# Designing a minibinder against a polyketide cyclase

This site on a polyketide cyclase asks a binder to satisfy two kinds of chemistry at once. Aromatic, aliphatic and methionine side chains offer an oily surface to cover, while the arginines among and around them need water or polar partners. The binder is a helical minibinder of 90 residues.

Target sequence: MPKISRSRTIPADSTAVWSVVGDPYNLRRWWPRVERVEQVSDGQFTEVLRSERGRAIRADHRLTQMFEEREITWEQEIEDTPFARVMTFASTSITLEATGDGRTKVTITRQQTMRGWARFGGGMMVRRATARVLDDALEHLEADIADLLAKS

Starting binder sequence: MKELLRLFKKFAIKGEKPSKEEAKLFYKLLKEFAEKYAEEVDEDYFDDGFFFAAIIGHATVTFFAKAMERLGYSENLILNIVKEVDKEEQ

In silico complex, binder last:
């Protein structure tokens, strides 16, 4: 099962970065294609992603780890959703590491278990697509942080 | 593309059972085609790179496995081919 990690060092301290990544509501600001986040309560939230063709996709998540200024991790609810046709497990983790010079290394890790024959094959395509999404997310996060700091 | 079409015609139209090496090549070419298609399409039907890639990857492996089963391959041989090809891509 592939576990894909991408990192970016952002010129901001971990408190500033955490002010964005530590709240799932903010995913709408920086995570690719997230139109909005709904129902943020009791360690759960729903992402609504919008396709280029206008189709809305809903992904329900449960927070599994929250360590202030260090880590936020969530798992997607798969059972009884359309996602169950292709996967059995999906998690996303964001970790912060202060580098000691006013910068923060942000690492996003995606882990996903495919269903059926795909458990054993097709991993490189999933790896490449996942890496692309994570790199795009990190780029947008840095831009969002920069905008935030410019206003303060 | 021409090699993928040649193998497809051999297996699907002529009904010839592939050798292990032909099956490995067929699976490799299917994956390359699916990956190239995913890279060239600006639209993502599900618009989550995780989900789109998962859909295409799932469909590619499943199609290959089902095709080989119909041509008489055992599940163990199919599994070995899938694992060998994915290992070679690392």
């Amino acid at each position: 099962m592939p576990k894909i990690s991408r990192s970016r060092t952002i010129p901001a301290d971990s408190t500033a970065v955490w002010s964005v990544v530590g709240d799932p509501y903010n995913l709408r600001r920086w995570w690719p294609r997230v139109e909005r986040v709904e129902q943020v309560s009791d360690g759960q939230f729903t992402e609504v992603l919008r396709s280029e063709r206008g189709r809305a996709i809903r992904a329900d998540h449960r927070l599994t780890q929250m360590f202030e200024e260090r880590e936020i991790t969530w798992e997607q609810e798969i059972e009884d959703t359309p996602f169950a046709r292709v996967m059995t497990f999906a998690s996303t983790s964001i970790t912060l590491e202060a580098t000691g010079d006013g910068r923060t290394k942000v690492t996003i890790t995606r882990q996903q278990t495919m269903r059926g024959w795909a458990r054993f094959g097709g991993g490189m395509m999933v790896r490449r697509a996942t890496a692309r999404v994570l790199d795009d997310a990190l780029e947008h996060l840095e831009a969002d942080i920069a905008d935030l700091l410019a206003k303060s | 593309m021409k090699e993928l079409l040649r193998l497809f015609k051999k297996f699907a139209i002529k009904g010839e059972k592939p050798s292990k090496e032909e099956a490995k090549l067929f699976y490799k070419l299917l994956k390359e085609f699916a990956e190239k298609y995913a890279e060239e399409v600006d639209e993502d039907y599900f618009d989550d790179g995780f989900f789109f890639a998962a859909i295409i990857g799932h469909a590619t492996v499943t199609f290959f496995a089902k095709a080989m089963e119909r041509l008489g391959y055992s599940e163990n041989l199919i599994l070995n081919i899938v694992k060998e090809v994915d290992k070679e891509e690392q």

All structures and binding changes described here come from a prediction model, with nothing measured in the lab. Each variant makes one replacement in the running best, initially the starting design, and is compared with it.

## 1. E75V

E75V leaves predicted affinity about the same. Glu75, in binder helix 4, rests against the target's Trp117, and valine does likewise, while binder Leu79 also reaches that ring. The position apparently accepts either a charged or an oily side chain. The starting design remains the running best.

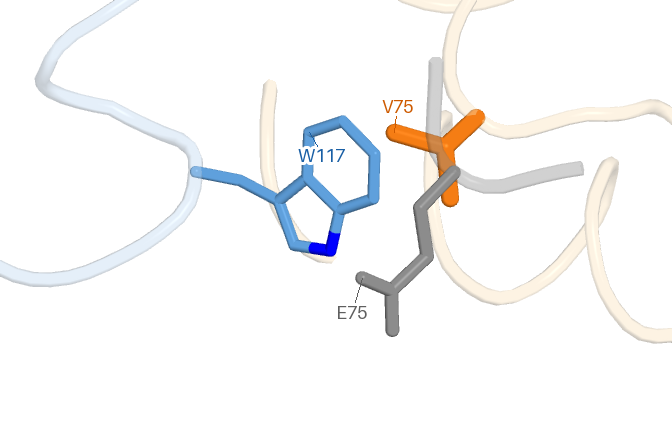
E75V beside target Trp117, with the old side chain gray, the new one orange and target residues blue. The close-ups each come from a single predicted structure, whose polar contacts are dashed; some don't hold up in repeat predictions, and the text doesn't count them.

## 2. E35S

E35S has a neutral predicted effect and is not kept. Glu35, in binder helix 2, forms a salt bridge with the target's Arg128. Serine gives this up and lies against target Met125, suggesting that the charge pair is dispensable.

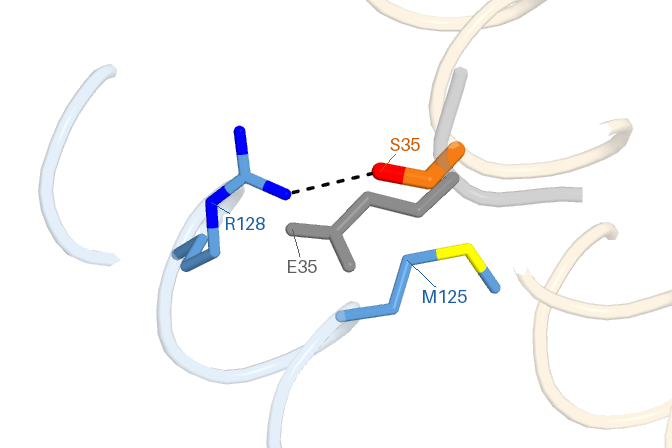
E35S with target Met125 and Arg128.

## 3. K83Y

With K83Y, the modelled interface holds steady. Lysine and tyrosine alike only graze the target's Phe120 from binder helix 4, so the new ring finds little to cover. Contacts shift elsewhere without net benefit, and Lys83 stays.

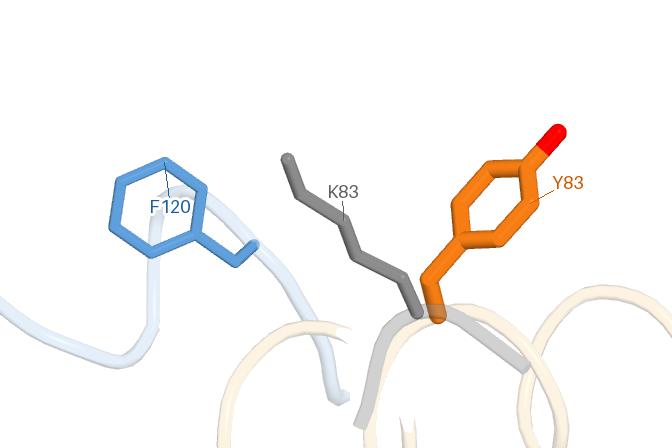
K83Y near target Phe120.

## 4. A65V

A65V is level with the running best by the score. Ala65, in binder helix 3, sits against the target's Trp117. The valine variant cannot be placed with confidence, so its contacts are uncertain, and it is set aside.

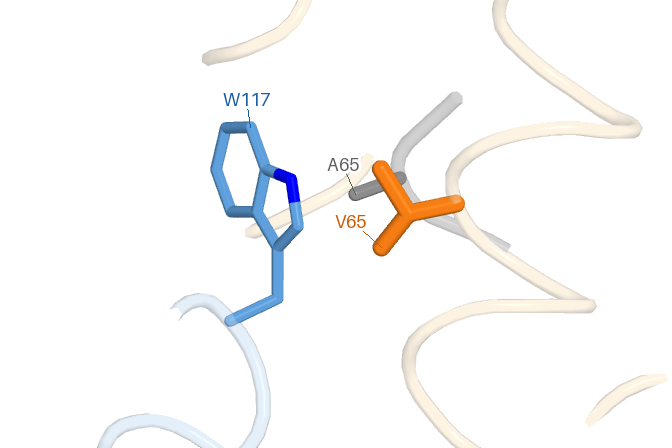
A65V and target Trp117.

## 5. A65R

Predicted affinity is essentially unchanged by A65R. Arginine keeps alanine's contact with the target's Trp117, so there seems to be room for a long side chain. Elsewhere the binder gains some packing and loses hydrogen bonds to the target backbone. Alanine is retained.

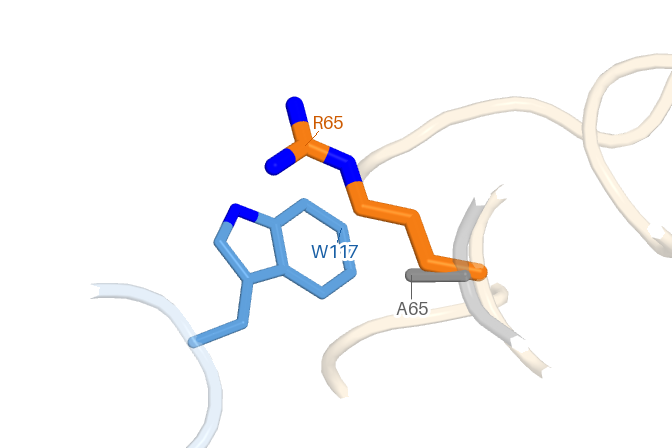
A65R next to target Trp117.

## 6. E43N

E43N makes no appreciable difference to the modelled interface. Neither glutamate nor asparagine holds a lasting target contact from this spot in binder helix 2, which fits the result. The running best is unchanged.

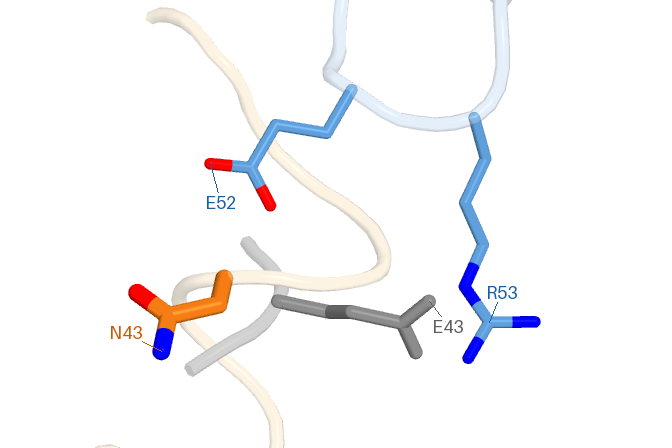
E43N with target Glu52 and Arg53.

## 7. D86M

The D86M variant is expected to bind about as well as the running best. Asp86, in binder helix 4, touches the target's Gly121 and hydrogen-bonds to the Gly122 backbone. Methionine covers Phe120 and Gly121 but loses that bond, and binder Tyr27 also lets go of Gly122. Added packing may offset the polar losses. The replacement is dropped.

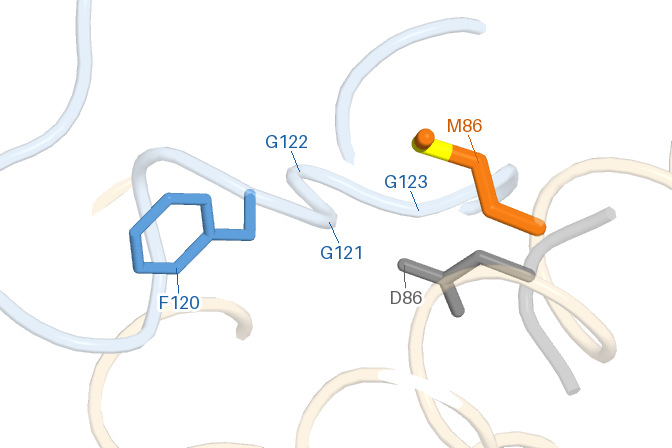
D86M beside target Phe120, Gly121, Gly122 and Gly123.

## 8. E35W

E35W also has a neutral predicted effect. Like serine, the binder's new tryptophan trades the salt bridge to target Arg128 for contact with Met125. Such different side chains faring alike suggests a permissive position, and Glu35 stays.

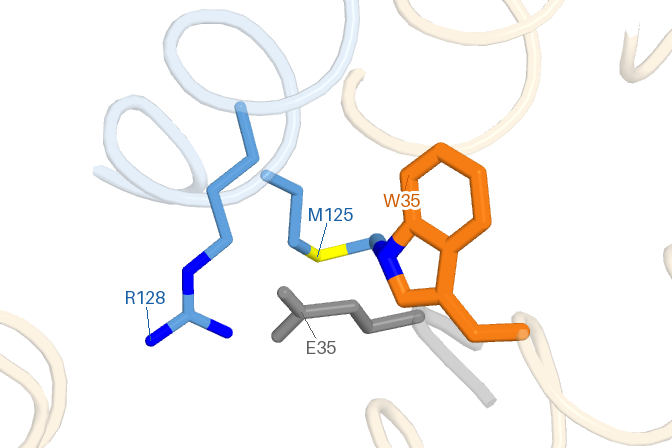
E35W with target Met125 and Arg128.

## 9. A65G

Predicted affinity is lower with A65G, which is rejected. Glycine removes the binder methyl group that meets the target's Trp117, but the variant's pose is too uncertain to explain the loss through contacts. Since alanine, valine and arginine are all tolerated, the cause may be glycine's lack of a side chain or its tendency to loosen helices.

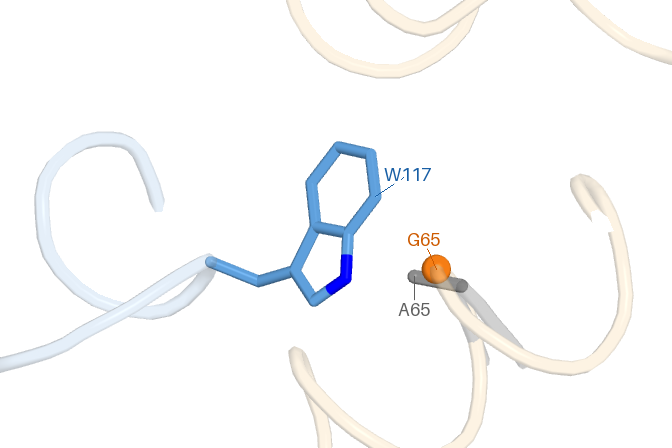
A65G and target Trp117.

## 10. D47E

D47E is expected to be a much stronger binder. Asp47, in the loop before binder helix 3, forms a salt bridge with the target's Arg33 and hydrogen bonds with Ser51 and the Glu52 backbone. Glutamate leaves these partners and lies along the target's strand residues Leu49, Arg55, Ala56 and Ile57. Binder Phe51 now also reaches Ile57, and binder Thr60 meets target Met125.

The charge is the same, so the extra methylene probably matters by letting the loop settle into a closer fit. This variant becomes the running best.

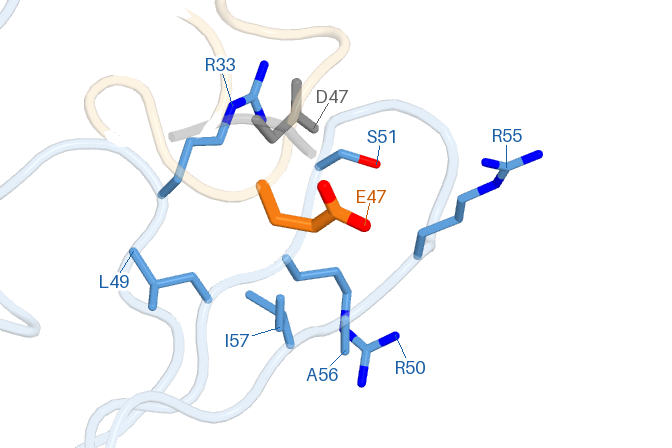
D47E among target Arg33, Leu49, Arg50, Ser51, Arg55, Ala56 and Ile57.

## 11. V82F

With V82F, the modelled interface improves greatly. In the running best, Val82 of binder helix 4 touches only the target's Gly121, whereas phenylalanine spans Trp117, Phe120 and Gly121. Binder Glu69 also meets Trp117, while binder Asp86 stops packing against Gly121. The large ring plausibly fills the space between the two target aromatics, where glycine leaves the backbone accessible. The new running best carries D47E+V82F.

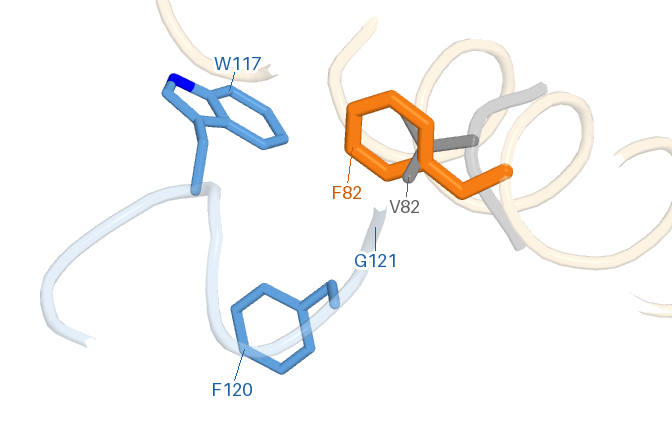
V82F with target Trp117, Phe120 and Gly121.

## 12. F46I

F46I is far inferior by the score and is discarded. Phe46, in the binder loop, hydrogen-bonds through its backbone to the target's Arg33. Isoleucine only brushes Arg33 and Ser51, and the distant bond from binder Asp86 to target Gly122 also disappears. A side-chain change that breaks a backbone bond suggests that the branched isoleucine reshapes the loop.

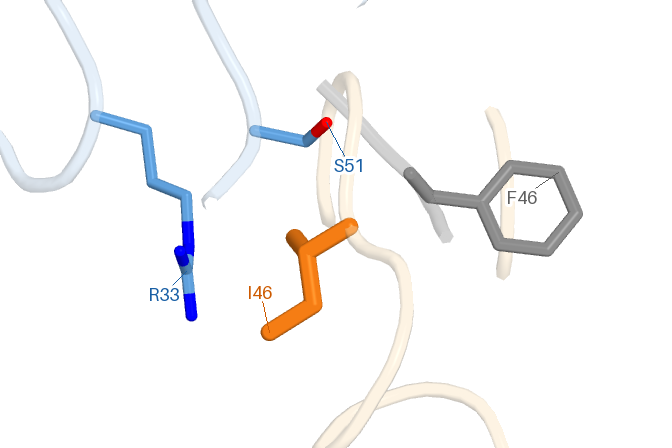
F46I near target Arg33 and Ser51.

## 13. F51P

The predicted effect of F51P is strongly negative. Phe51, early in binder helix 3, fits against the target's hydrophobic Ile57, Pro82, Phe83 and Val86, and proline keeps none of these contacts. Binder Tyr45, Phe46 and Glu47 also lose their hold on target Arg53, Arg33 and Leu49, respectively. Both the missing ring and proline's constrained backbone could contribute. Phe51 stays.

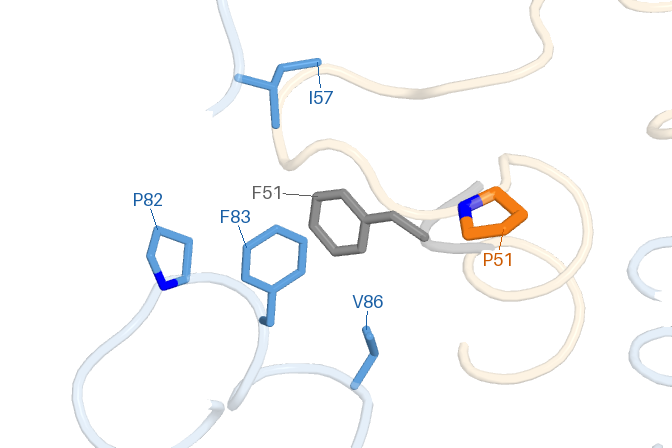
F51P with target Ile57, Pro82, Phe83 and Val86.

## 14. H58A

Predicted affinity is much lower with H58A. His58, in binder helix 3, lies against the target's Val86 and Ala118 and hydrogen-bonds to the Arg115 backbone. Alanine is too short to do more than skim this surface, and binder Asp86 loses its bond to target Gly122. Histidine seems to suit the spot by offering both a flat ring and a polar nitrogen, and it is retained.

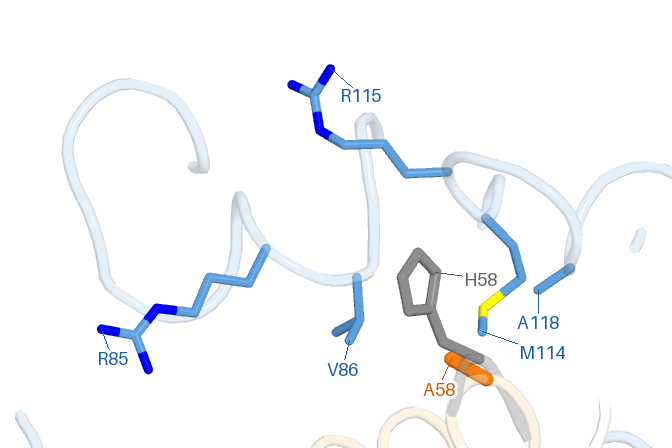
H58A among target Arg85, Val86, Met114, Arg115 and Ala118.

## 15. F52K

F52K is on a par with the running best by the score. Neither side chain engages the target consistently from this position in binder helix 3, which likely explains why so drastic a change is tolerated. Binder Tyr45 slips off target Arg53 at no evident cost. The replacement is not adopted.

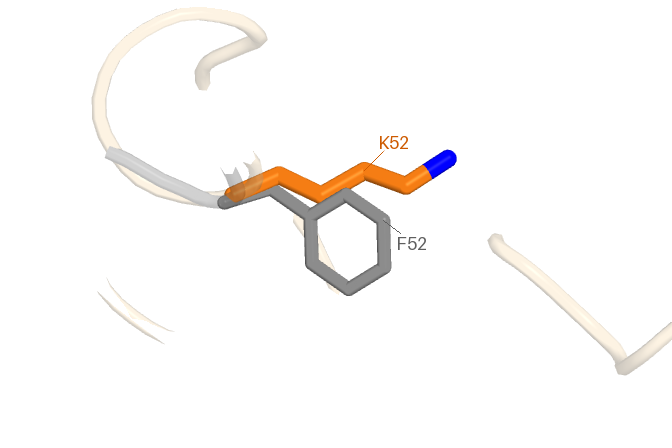
F52K, with no target residue close enough to be drawn.

## 16. A53E

A53E is expected to be a much weaker binder. Ala53, in binder helix 3, meets the target's helical Ala129. Glutamate still touches it, but the contacts of binder Tyr45, Phe46 and Glu47 are disrupted as in F51P. A larger, charged group in this close approach probably nudges the helix and its preceding loop out of place. Alanine stays.

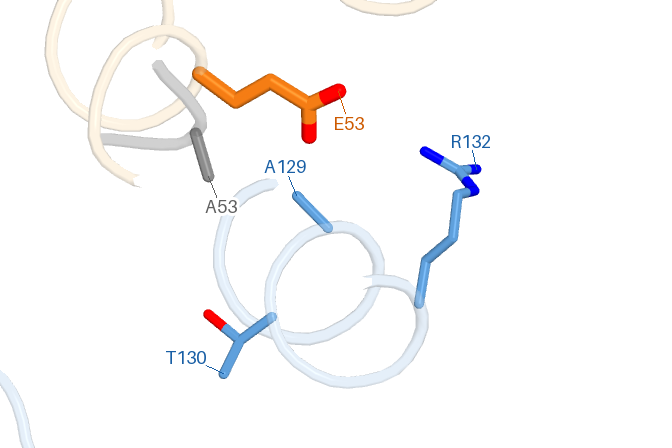
A53E with target Ala129, Thr130 and Arg132.

## 17. E43K

With E43K, the modelled interface deteriorates sharply, and the running best stands. Binder Glu43 now sits near the like-charged target Glu52, so lysine might seem helpful, yet it finds no stable partner. The surrounding segment rearranges: binder Val41 bonds to target Arg53 and binder Asp48 pairs with target Arg33, while Tyr45, Phe46 and Glu47 lose contacts as in F51P.

Neutral asparagine is tolerated here in the starting design, so the trouble may be positive charge near the target's arginines. The contacts alone do not establish this.

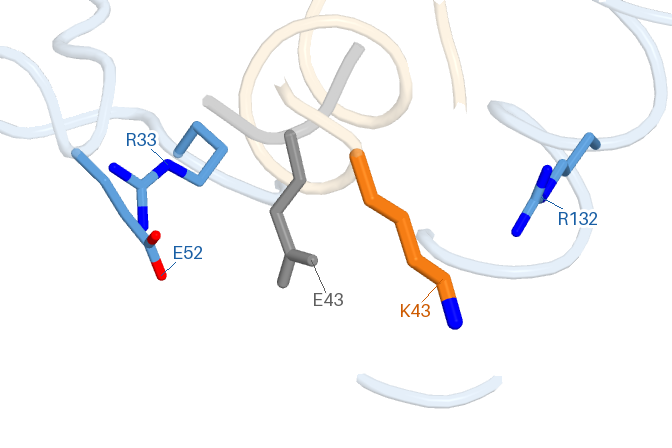
E43K near target Arg33, Glu52 and Arg132.

## The resulting design

The best design overall is D47E+V82F. Its predicted affinity is much higher than the starting design's, and its interface is modelled with confidence.

Final binder sequence: MKELLRLFKKFAIKGEKPSKEEAKLFYKLLKEFAEKYAEEVDEDYFEDGFFFAAIIGHATVTFFAKAMERLGYSENLILNIFKEVDKEEQ

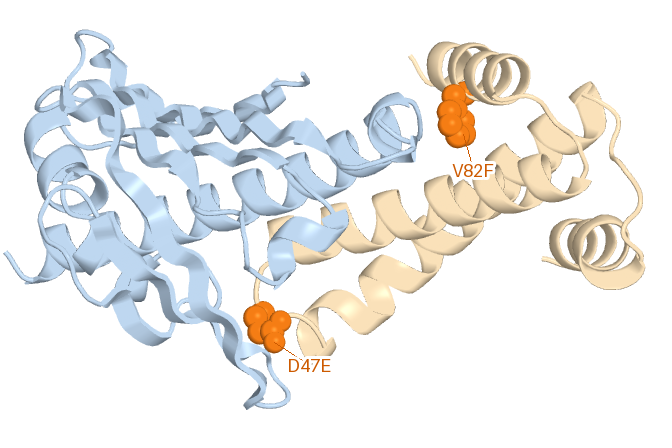
The whole final complex, with the target pale blue, the binder pale orange and the side chains that differ from the start as orange spheres.

## What the target wants

The predictions favor a binder that covers the target's hydrophobic patches with large rings. Binder Phe82 spans target Trp117, Phe120 and Gly121, and binder Phe51 covers Ile57, Pro82, Phe83 and Val86. Binder Phe50 packs extensively around target Trp31, Val133 and Leu134, though no variant tests it. At binder position 58, the predictions favor histidine, which packs while bonding to the target backbone, and at 53, small alanine facing target Ala129.

In the binder loop, they favor glutamate over aspartate at 47, reaching along the target strands, with phenylalanine kept at 46. Binder positions 35, 52, 75, 83 and 86 tolerate the replacements tried but gain nothing from them.

The predictions argue against stripping the rings from binder positions 46, 51 and 58, adding charged bulk at 53, or placing lysine at 43 or glycine at 65.